The target was a DUF4825 domain-containing protein from Metabacillus crassostreae, possibly a single domain of it.

Target sequence: MEILRKVKGMLSSLFVLFLLNGCNTNNVDIFQYKNSYVGDNSAVSDILNFLPSKNQLEGFELETKEKPYGIIIHYHLEIEEGYEQTVLYNSTYLFSLIQNAELIKFDFEGMEYEMTKEKLEKWYGRDLNEFNNKEELDDFIQDQLKDQDKVKQLFN

The site comprised a glutamate-rich strand, its flanking loops and the start of a nearby helix. The binder was an 80-residue minibinder.

Starting sequence: MKKKEKYLKIEVDKDELDDFLKYLNKIVGYEDDFHYRILQNDGGKRYDVILRGDEDDVDDVYRKVEENPDFDVEIEDEEE

Backbone model:
């Protein structure tokens, strides 16, 4: 009894501490959500909470009743500069991970920006379904962001 | 029959939102015919989960959520 109680106590304390420290799926690779659907509320929520500006996320809307299938993202954020990088980065991830998303709207406290998968893929010259991991996609986006004149053209 | 649309508003605590959204996906699937709004309220302490769709589909969700003892949520049927 004493030896069994000691082993149980030590094991419980150690593994309970790991569980209490929140080793949850939210800290896993965002590409676990590759091939999600727009209608997957939990997956979309998780993706948005991995992306930049997550601390300003107020909510989202999913359109799965009528095409184009889409997402409206509501941020409590006053953006005067840098919105292009946020829109480009986050829309690239959303279109890469969510297989049937066709339209994403970004609502920054009433200032709306719209991106379609067709427009973005044409601008990149590449299909967004080609990316299979975070490192590959991040490297691609960072390379694209280096050409500021080209980025500005997307938002004209 | 299915031309009439309904709204269903379900208020959940922030701490229950992730589990509720997983439950919701389980009972309605991923390619269902709904429009969803998931919006913060009460300073981010609660969320509104609002579904819009055909009356029969919304009524089915309402019954399933209402019968589920795992979620202590407020439900409003906003169909006129």
């Amino acid at each position: 009894m004493e030896i069994l109680r000691k082993v149980k106590g030590m094991l419980s304390s150690l593994f309970v501490l790991f569980l209490l420290n929140g080793c949850n799926t939210n800290n896993v690779d965002i590409f676990q959500y590759k091939n999600s659907y727009v209608g997957d509320n939990s997956a979309v929520s998780d993706i948005l909470n991995f992306l930049p500006s997550k601390n300003q996320l107020e909510g989202f809307e999913l359109e799965t009743k009528e095409k184009p299938y889409g997402i409206i993202i509501h941020y409590h954020l006053e953006i005067e500069e840098g919105y292009e990088q946020t829109v480009l980065y986050n829309s690239t991830y959303l279109f890469s991970l969510i297989q049937n998303a066709e339209l994403i709207k970004f609502d920054f406290e009433g200032m709306e920006y719209e991106m379609t998968k067709e427009k973005l893929e044409k601008w990149y010259g590449r299909d967004l379904n080609e990316f299979n991991n975070k490192e590959e996609l991040d490297d691609f986006i960072q390379d694209q962001l280096k050409d500021q004149d080209k980025v500005k053209q997307l938002f004209n | 029959m299915k031309k009439k649309e309904k709204y269903l508003k379900i208020e959940v605590d922030k701490d229950e939102l992730d589990d509720f959204l997983k439950y919701l996906n389980k009972i309605v699937g991923y390619e269902d015919d709904f429009h969803y709004r998931i919006l913060q309220n009460d300073g981010g302490k609660r969320y509104d989960v609002i579904l819009r769709g055909d009356e029969d589909d919304v009524d089915d969700v309402y019954r399933k959520v209402e019968e589920n003892p795992d979620f202590d949520v407020e439900i409003e049927d906003e169909e006129e």

All structures and binding outcomes were computed predictions, and none was measured in an assay. Each variant was compared with the parent, the best design up to that point, and its substitutions were carried forward only where stated. Substituted positions always belong to the binder.

## Variant 1

Glutamate was put in place of Asp33, a loop residue that grazed target Thr64 and Lys65, and aspartate in place of Phe34, whose backbone hydrogen-bonded to both. In summary, the prediction was a large setback. No reliable pose emerged. Exchanging an aromatic ring for a charge may have unsettled the loop, although the two substitutions were not separated.

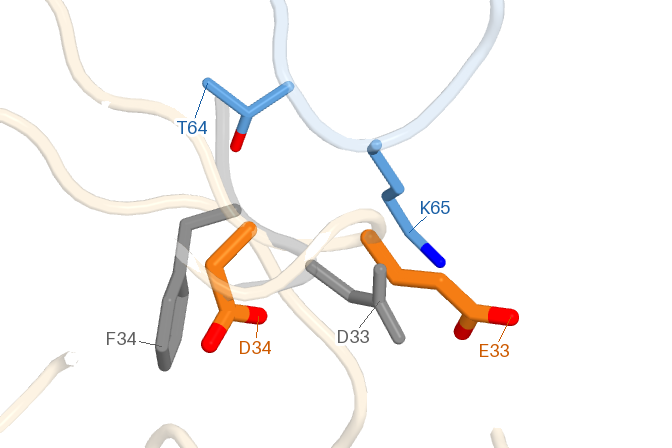
Glu33 and Asp34 laid onto the parent's pose near target Thr64 and Lys65, with old side chains gray, new ones orange and target residues blue. Dashes in these pictures mark polar contacts in a single prediction; only those that persist from model to model count as bonds in the text.

## Variant 2

The binder's second strand received lysine in place of Arg37, which formed a salt bridge with target Glu61, and methionine in place of Leu39, which only brushed the target. Predicted binding after these substitutions was much stronger, and the variant became the parent. Lys37 lay against Glu61 without the salt bridge, while Met39 packed against target Glu58, Gly59 and His74. Methionine's longer, flexible side chain plausibly reached the space left open by the glycine, but its share of the gain was not isolated.

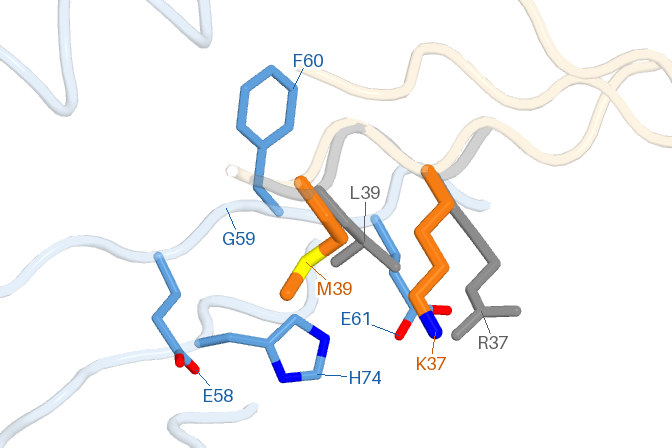
Met39 and Lys37 with target Glu58 through Glu61 and His74.

## Variant 3

Lysine went in place of Asn25, a helix residue hydrogen-bonded to target Asp40 and Asn41, and valine in place of Gln40, which bonded to the backbones of target Leu57 and Glu58. Introduced into the binder, these gave a severely compromised predicted affinity. The complex could not be placed with confidence. Lysine may have been too long for its niche, and valine's side chain cannot hydrogen-bond.

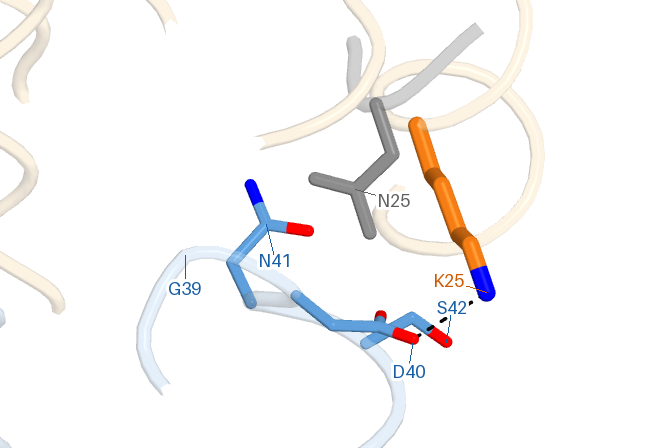
Lysine in place of Asn25, beside target Gly39 through Ser42.

## Variant 4

Serine was put in place of Tyr30, a loop residue resting on target Tyr37 and Asp40, and asparagine in place of Asp54, the third strand's salt-bridge partner for target Lys65. The predicted result was a major setback. Neither new residue held a steady contact, and binder Phe34 lost its backbone pairing with target Thr64. Losing both nonpolar packing and charge pairing probably loosened this end of the interface.

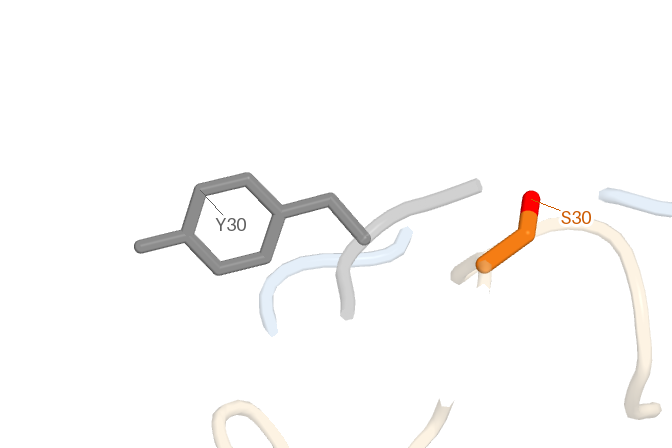
Serine in place of Tyr30, with the parent laid onto the new pose and no target residue close enough to draw.

## Variant 5

This variant had alanine in place of Asp33, now against target Lys65, and glutamate in place of Ile38, which lay on target Phe60 and paired with its backbone. Modelled binding afterward was far weaker. Both positions kept those contacts, but binder Leu21 and Asn25 lost interactions with target Asn41. A carboxylate pressed against a nonpolar ring was the likelier cause, since burying a charge is costly.

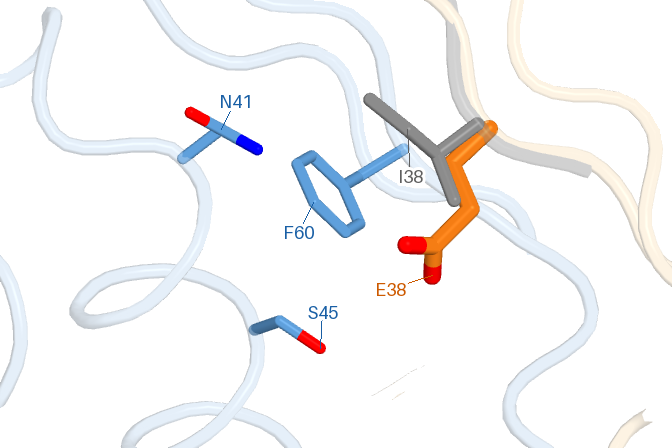
Glutamate in place of Ile38, with target Asn41, Ser45 and Phe60.

## Variant 6

Valine went in place of Tyr30, which packed against target Tyr37 and Asp40, and isoleucine in place of Phe34, whose backbone bonded to target Thr64. Together they gave a sharply reduced predicted affinity. No dependable pose was found. Two smaller, branched side chains may have supported this parent's loop less well than the aromatic rings.

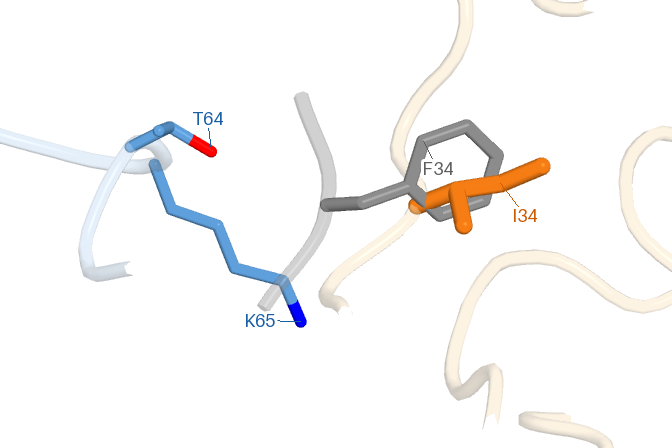
Isoleucine in place of Phe34, near target Thr64 and Lys65.

## Variant 7

Tyrosine was put in place of His35, which hydrogen-bonded to target Glu61 and Glu63, and tryptophan in place of Tyr47, a third-strand residue barely reaching target Glu58. The prediction amounted to an improvement, and this variant became the parent. Tyr35 kept the bond to Glu61 and covered target Glu61 through Glu63, while Trp47 settled against target Glu58 and Gly59. The larger rings probably buried more of the strand, including the glutamates' nonpolar stems.

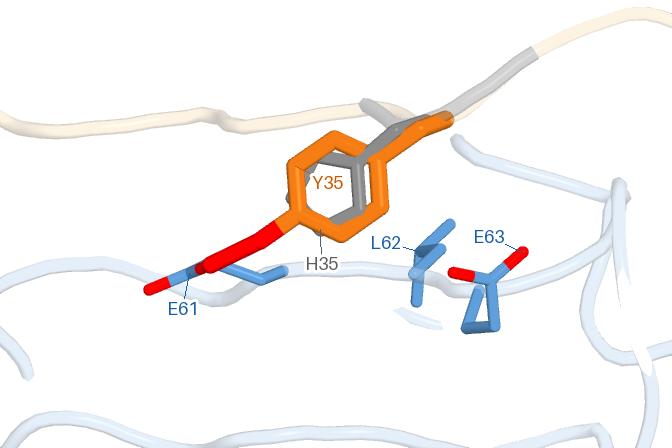
Tyrosine in place of His35, with target Glu61, Leu62 and Glu63.

## Variant 8

Valine in place of Tyr30 and isoleucine in place of Phe34, in the loop touching target Tyr37, Asp40 and Thr64, were joined by methionine in place of Tyr36, which packed against target Asn41 and Leu62. Binding was predicted to be far weaker. Val30 made no lasting contact, Ile34 only grazed Thr64, and Met36 kept its backbone pairing with Leu62 but no longer packed there. Removing three aromatic rings likely left this region poorly filled.

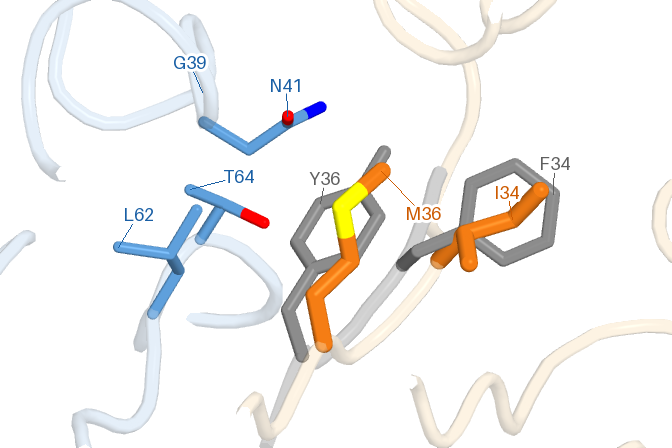
Met36 and Ile34 with target Gly39, Asn41, Leu62 and Thr64.

## Variant 9

Here valine stood in place of Tyr30, over target Tyr37 and Asp40, and methionine in place of Tyr36, against target Asn41 and Leu62. The pair gave a compromised predicted affinity. Both retained their contacts, but binder Leu21 and Asn25 stopped packing against Asn41, suggesting a shifted helix. The loss was milder than in variant 8, implicating Ile34 in that background.

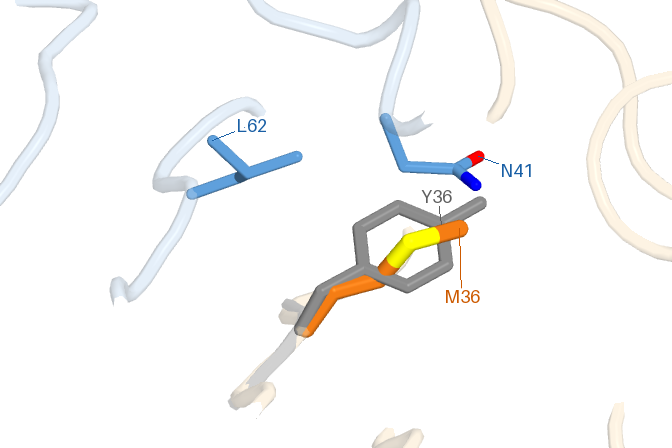
Methionine in place of Tyr36 near target Asn41 and Leu62, with the parent laid onto the new pose.

## Variant 10

Valine in place of Tyr30, beside target Tyr37, was combined with arginine in place of Gln40, bonded to target Leu57 and Glu58, and alanine in place of Gly53, marginally touching target Lys65. Overall, the predicted change was neutral. Arg40 traded the Leu57 bond for a salt bridge with Glu58, Val30 also reached target Gly39, and Ala53 remained peripheral. Reduced packing by binder Tyr35 and Trp47 may have offset the gains.

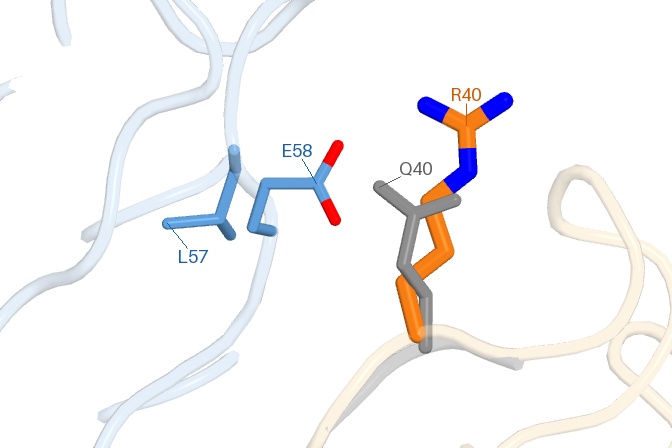
Arginine in place of Gln40, with target Leu57 and Glu58.

## Variant 11

Serine went in place of Asn25, which contacted target Asp40 and Asn41, and valine in place of Tyr30, adjacent to target Tyr37 and Asp40. Predicted binding stayed about the same. Val30 preserved the packing, and Ser25 hydrogen-bonded to Asp40 and the backbones of target Asn41 and Ser42. A small hydroxyl appeared to suit the exposed backbone where the target helix begins.

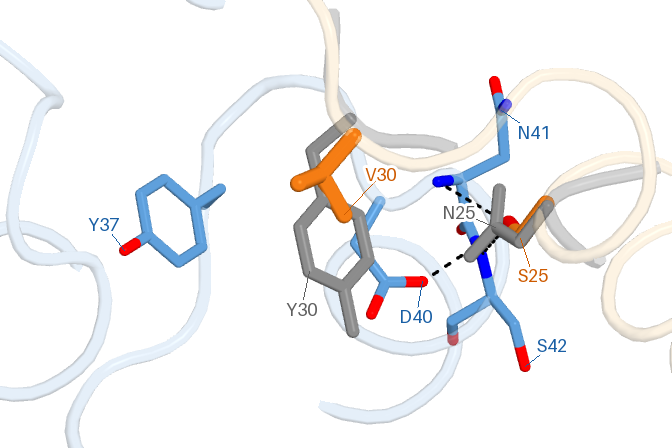
Ser25 and Val30 near target Tyr37, Asp40, Asn41 and Ser42, with the parent laid onto the new pose.

## Variant 12

Valine was put in place of both Tyr30, against target Tyr37 and Asp40, and Ile38, against target Phe60. Introduced together, they lowered the predicted affinity. Their own contacts persisted, but packing was lost between binder Asn25 and target Asn41, and between binder Trp47 and target Gly59. Shrinking both side chains may have loosened the fit.

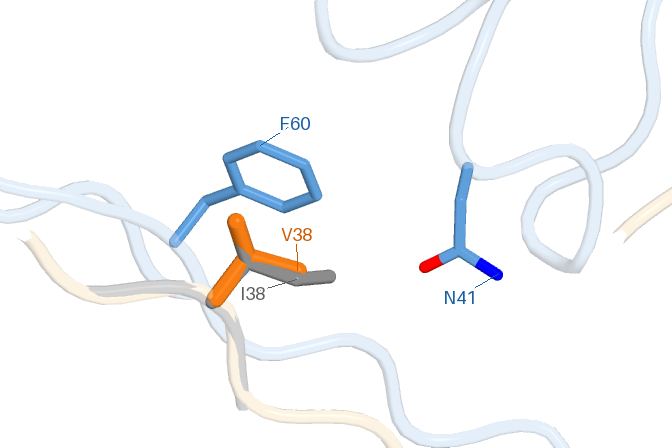
Valine in place of Ile38, with target Asn41 and Phe60.

## Variant 13

Serine in place of Asn25, at target Asp40 and Asn41, was paired with valine in place of Ile38, on target Phe60. The computed outcome was neutral. Ser25 bonded as in variant 11 and Val38 stayed on Phe60, although binder Gln40 and Trp47 each lost a contact. Valine therefore seemed tolerable at position 38 in this combination.

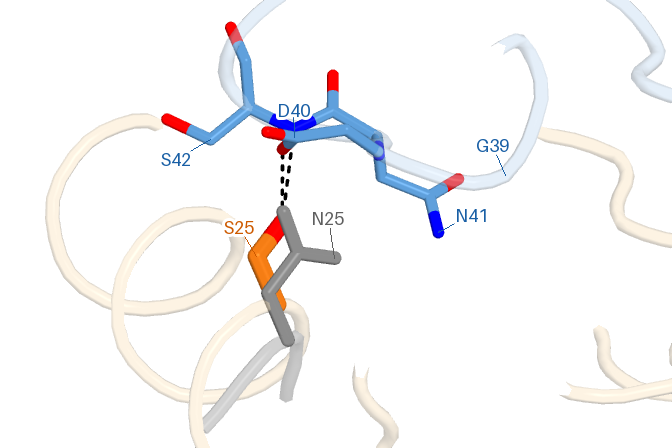
Serine in place of Asn25, with target Gly39 through Ser42.

## Variant 14

This variant carried serine in place of Asn25, next to target Asp40 and Asn41; proline in place of Asp33, now scarcely touching target Thr64 and Lys65; and arginine in place of Gln40, bonded to target Leu57 and Glu58. Predicted binding was stronger, and the variant became the parent. Ser25 bonded to the start of the target helix, Arg40 formed a salt bridge with Glu58, and Pro33 packed against Lys65. Binder Phe34 gained backbone pairing with Lys65, and binder Tyr30 a hydrogen bond to Asp40. Proline may have stiffened the loop, but no substitution was tested alone.

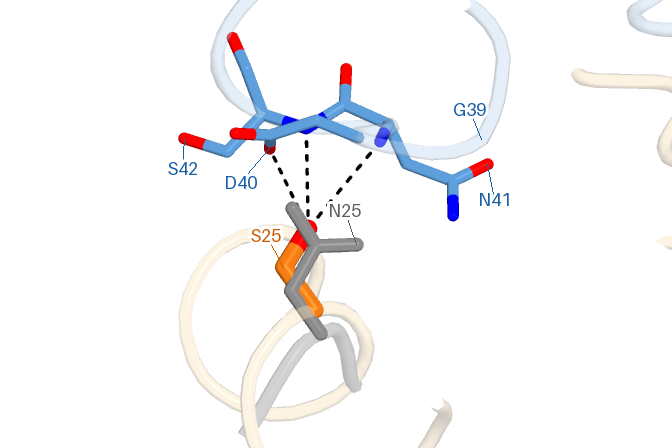
Ser25, replacing asparagine, beside target Gly39 through Ser42.

## Variant 15

Proline went in place of Lys2, which had no steady target contact, and glutamine in place of Glu31, a loop residue against target Tyr37. The resulting affinity was predicted to be compromised. Pro2 stayed clear of the target and Gln31 still touched Tyr37, but binder Tyr30 and Phe34 lost their newly gained hydrogen bonds. This suggested an indirect disturbance of the loop.

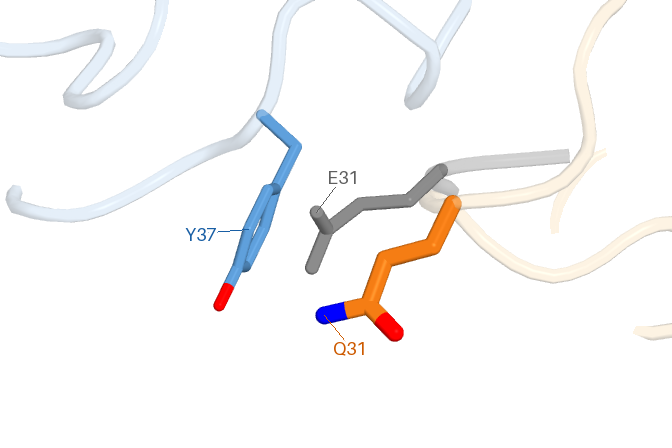
Glutamine in place of Glu31, with target Tyr37.

## Variant 16

Leucine was put in place of Glu5, a first-strand residue salt-bridged to target Lys65. The helix received tyrosine in place of Leu21, against target Ser42, and alanine in place of Leu24, just reaching target Asn41. In sum, the prediction was a large setback. No credible pose remained. The missing charge pair, crowding by tyrosine or a cavity left by alanine could each have contributed.

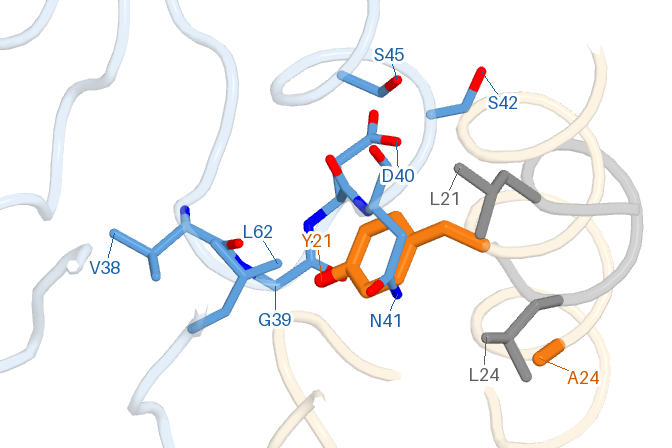
Tyr21 and Ala24 laid onto the parent's pose, with target Val38 through Ser42, Ser45 and Leu62.

## Variant 17

Glutamine in place of Glu31, against target Tyr37, was combined with glutamate in place of Arg46, a third-strand residue without steady target contact. Modelled binding was weaker. Neither new residue held the target, and binder Glu5 and Phe34 each lost a contact with target Lys65. Gln31, shared with variant 15, was a plausible cause, though added negative charge might also have disfavored this acidic site.

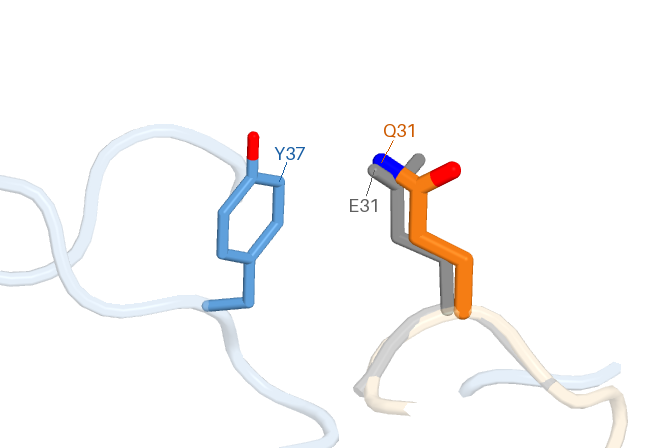
Glutamine in place of Glu31 near target Tyr37, with the parent laid onto the new pose.

## Variant 18

Valine went in place of Tyr30, which touched target Tyr37, Gly39 and Asp40, and isoleucine in place of Phe34, backbone-paired with target Thr64 and Lys65. In this parent, predicted affinity was roughly conserved. The pose shifted: Val30 stayed on Tyr37 and Asp40, Ile34 kept only a bond to Thr64, and binder Asp54 lost its salt bridge with Lys65. The contacts did not explain the contrast with variant 6, although the substitutions acquired since, such as Pro33, may have cushioned the change.

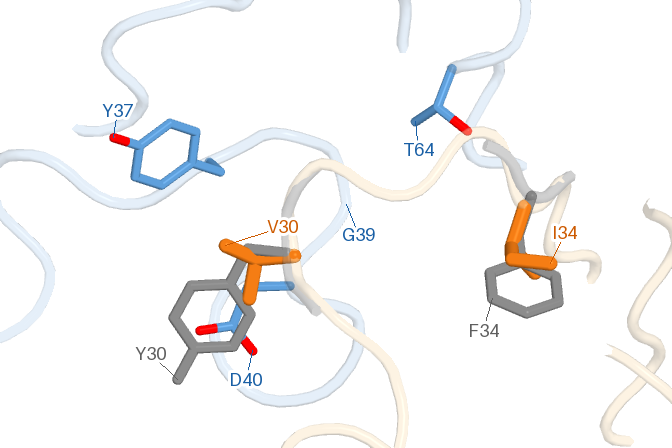
Val30 and Ile34 near target Tyr37, Gly39, Asp40 and Thr64, with the parent laid onto the new pose.

## Variant 19

Valine was put in place of Ile38, on target Phe60, and aspartate in place of Glu79, a tail residue with no steady contact. The prediction showed essentially no change. Val38 kept its packing and backbone pairing, Asp79 stayed free, and binder Leu24 now rested against target Asn41. The smaller nonpolar side chain again appeared adequate.

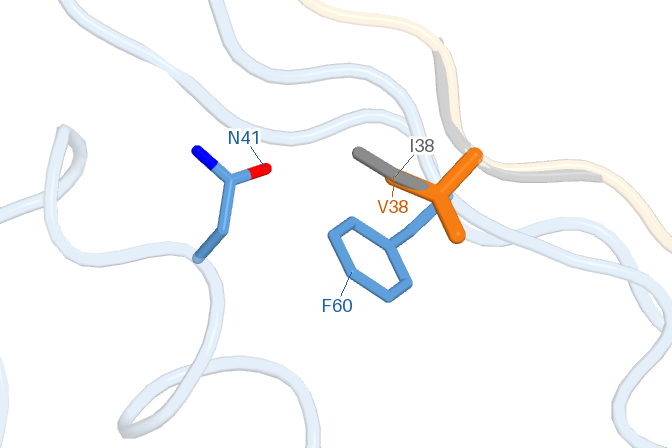
Val38, replacing isoleucine, beside target Asn41 and Phe60.

## The best design and the target's preferences

Variant 14 was the best design, with a confidently modelled interface and predicted binding far stronger than at the start. It carried the substitutions Ser25, Pro33, Tyr35, Lys37, Met39, Arg40 and Trp47.

Final sequence: MKKKEKYLKIEVDKDELDDFLKYLSKIVGYEDPFYYKIMRNDGGKRWDVILRGDEDDVDDVYRKVEENPDFDVEIEDEEE

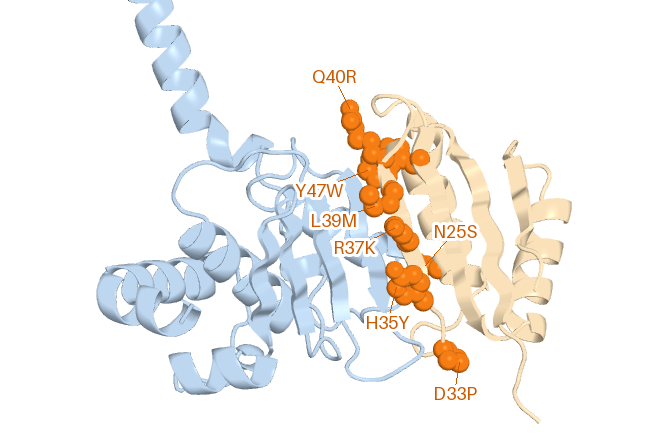
The final complex, with the target pale blue, the binder pale orange and side chains differing from the start as orange spheres.

The predictions favored a binder that extended the target's strand, with backbone bonds from positions 34, 36, 38 and 40 running from target Lys65 to Glu58. Along this pairing they favored aromatic residues at 35 and 36, isoleucine or valine at 38 against target Phe60, and methionine at 39 and tryptophan at 47 near target Glu58. Basic residues at 37 and 40 faced the target's glutamates, while binder Glu5 and Asp54 paired with target Lys65. A small polar residue at 25 suited the start of the target helix, and the preferred loop held Tyr30, Glu31, Pro33 and Phe34.

The predictions disfavored variants with acidic residues at 34 or 38, lysine at 25, serine at 30, glutamine at 31, tyrosine at 21, methionine at 36, or no acidic partner at 5 or 54. Removing several aromatic rings at once was usually costly. Because substitutions were made in groups, these preferences were inferences from combinations, and some depended on the parent.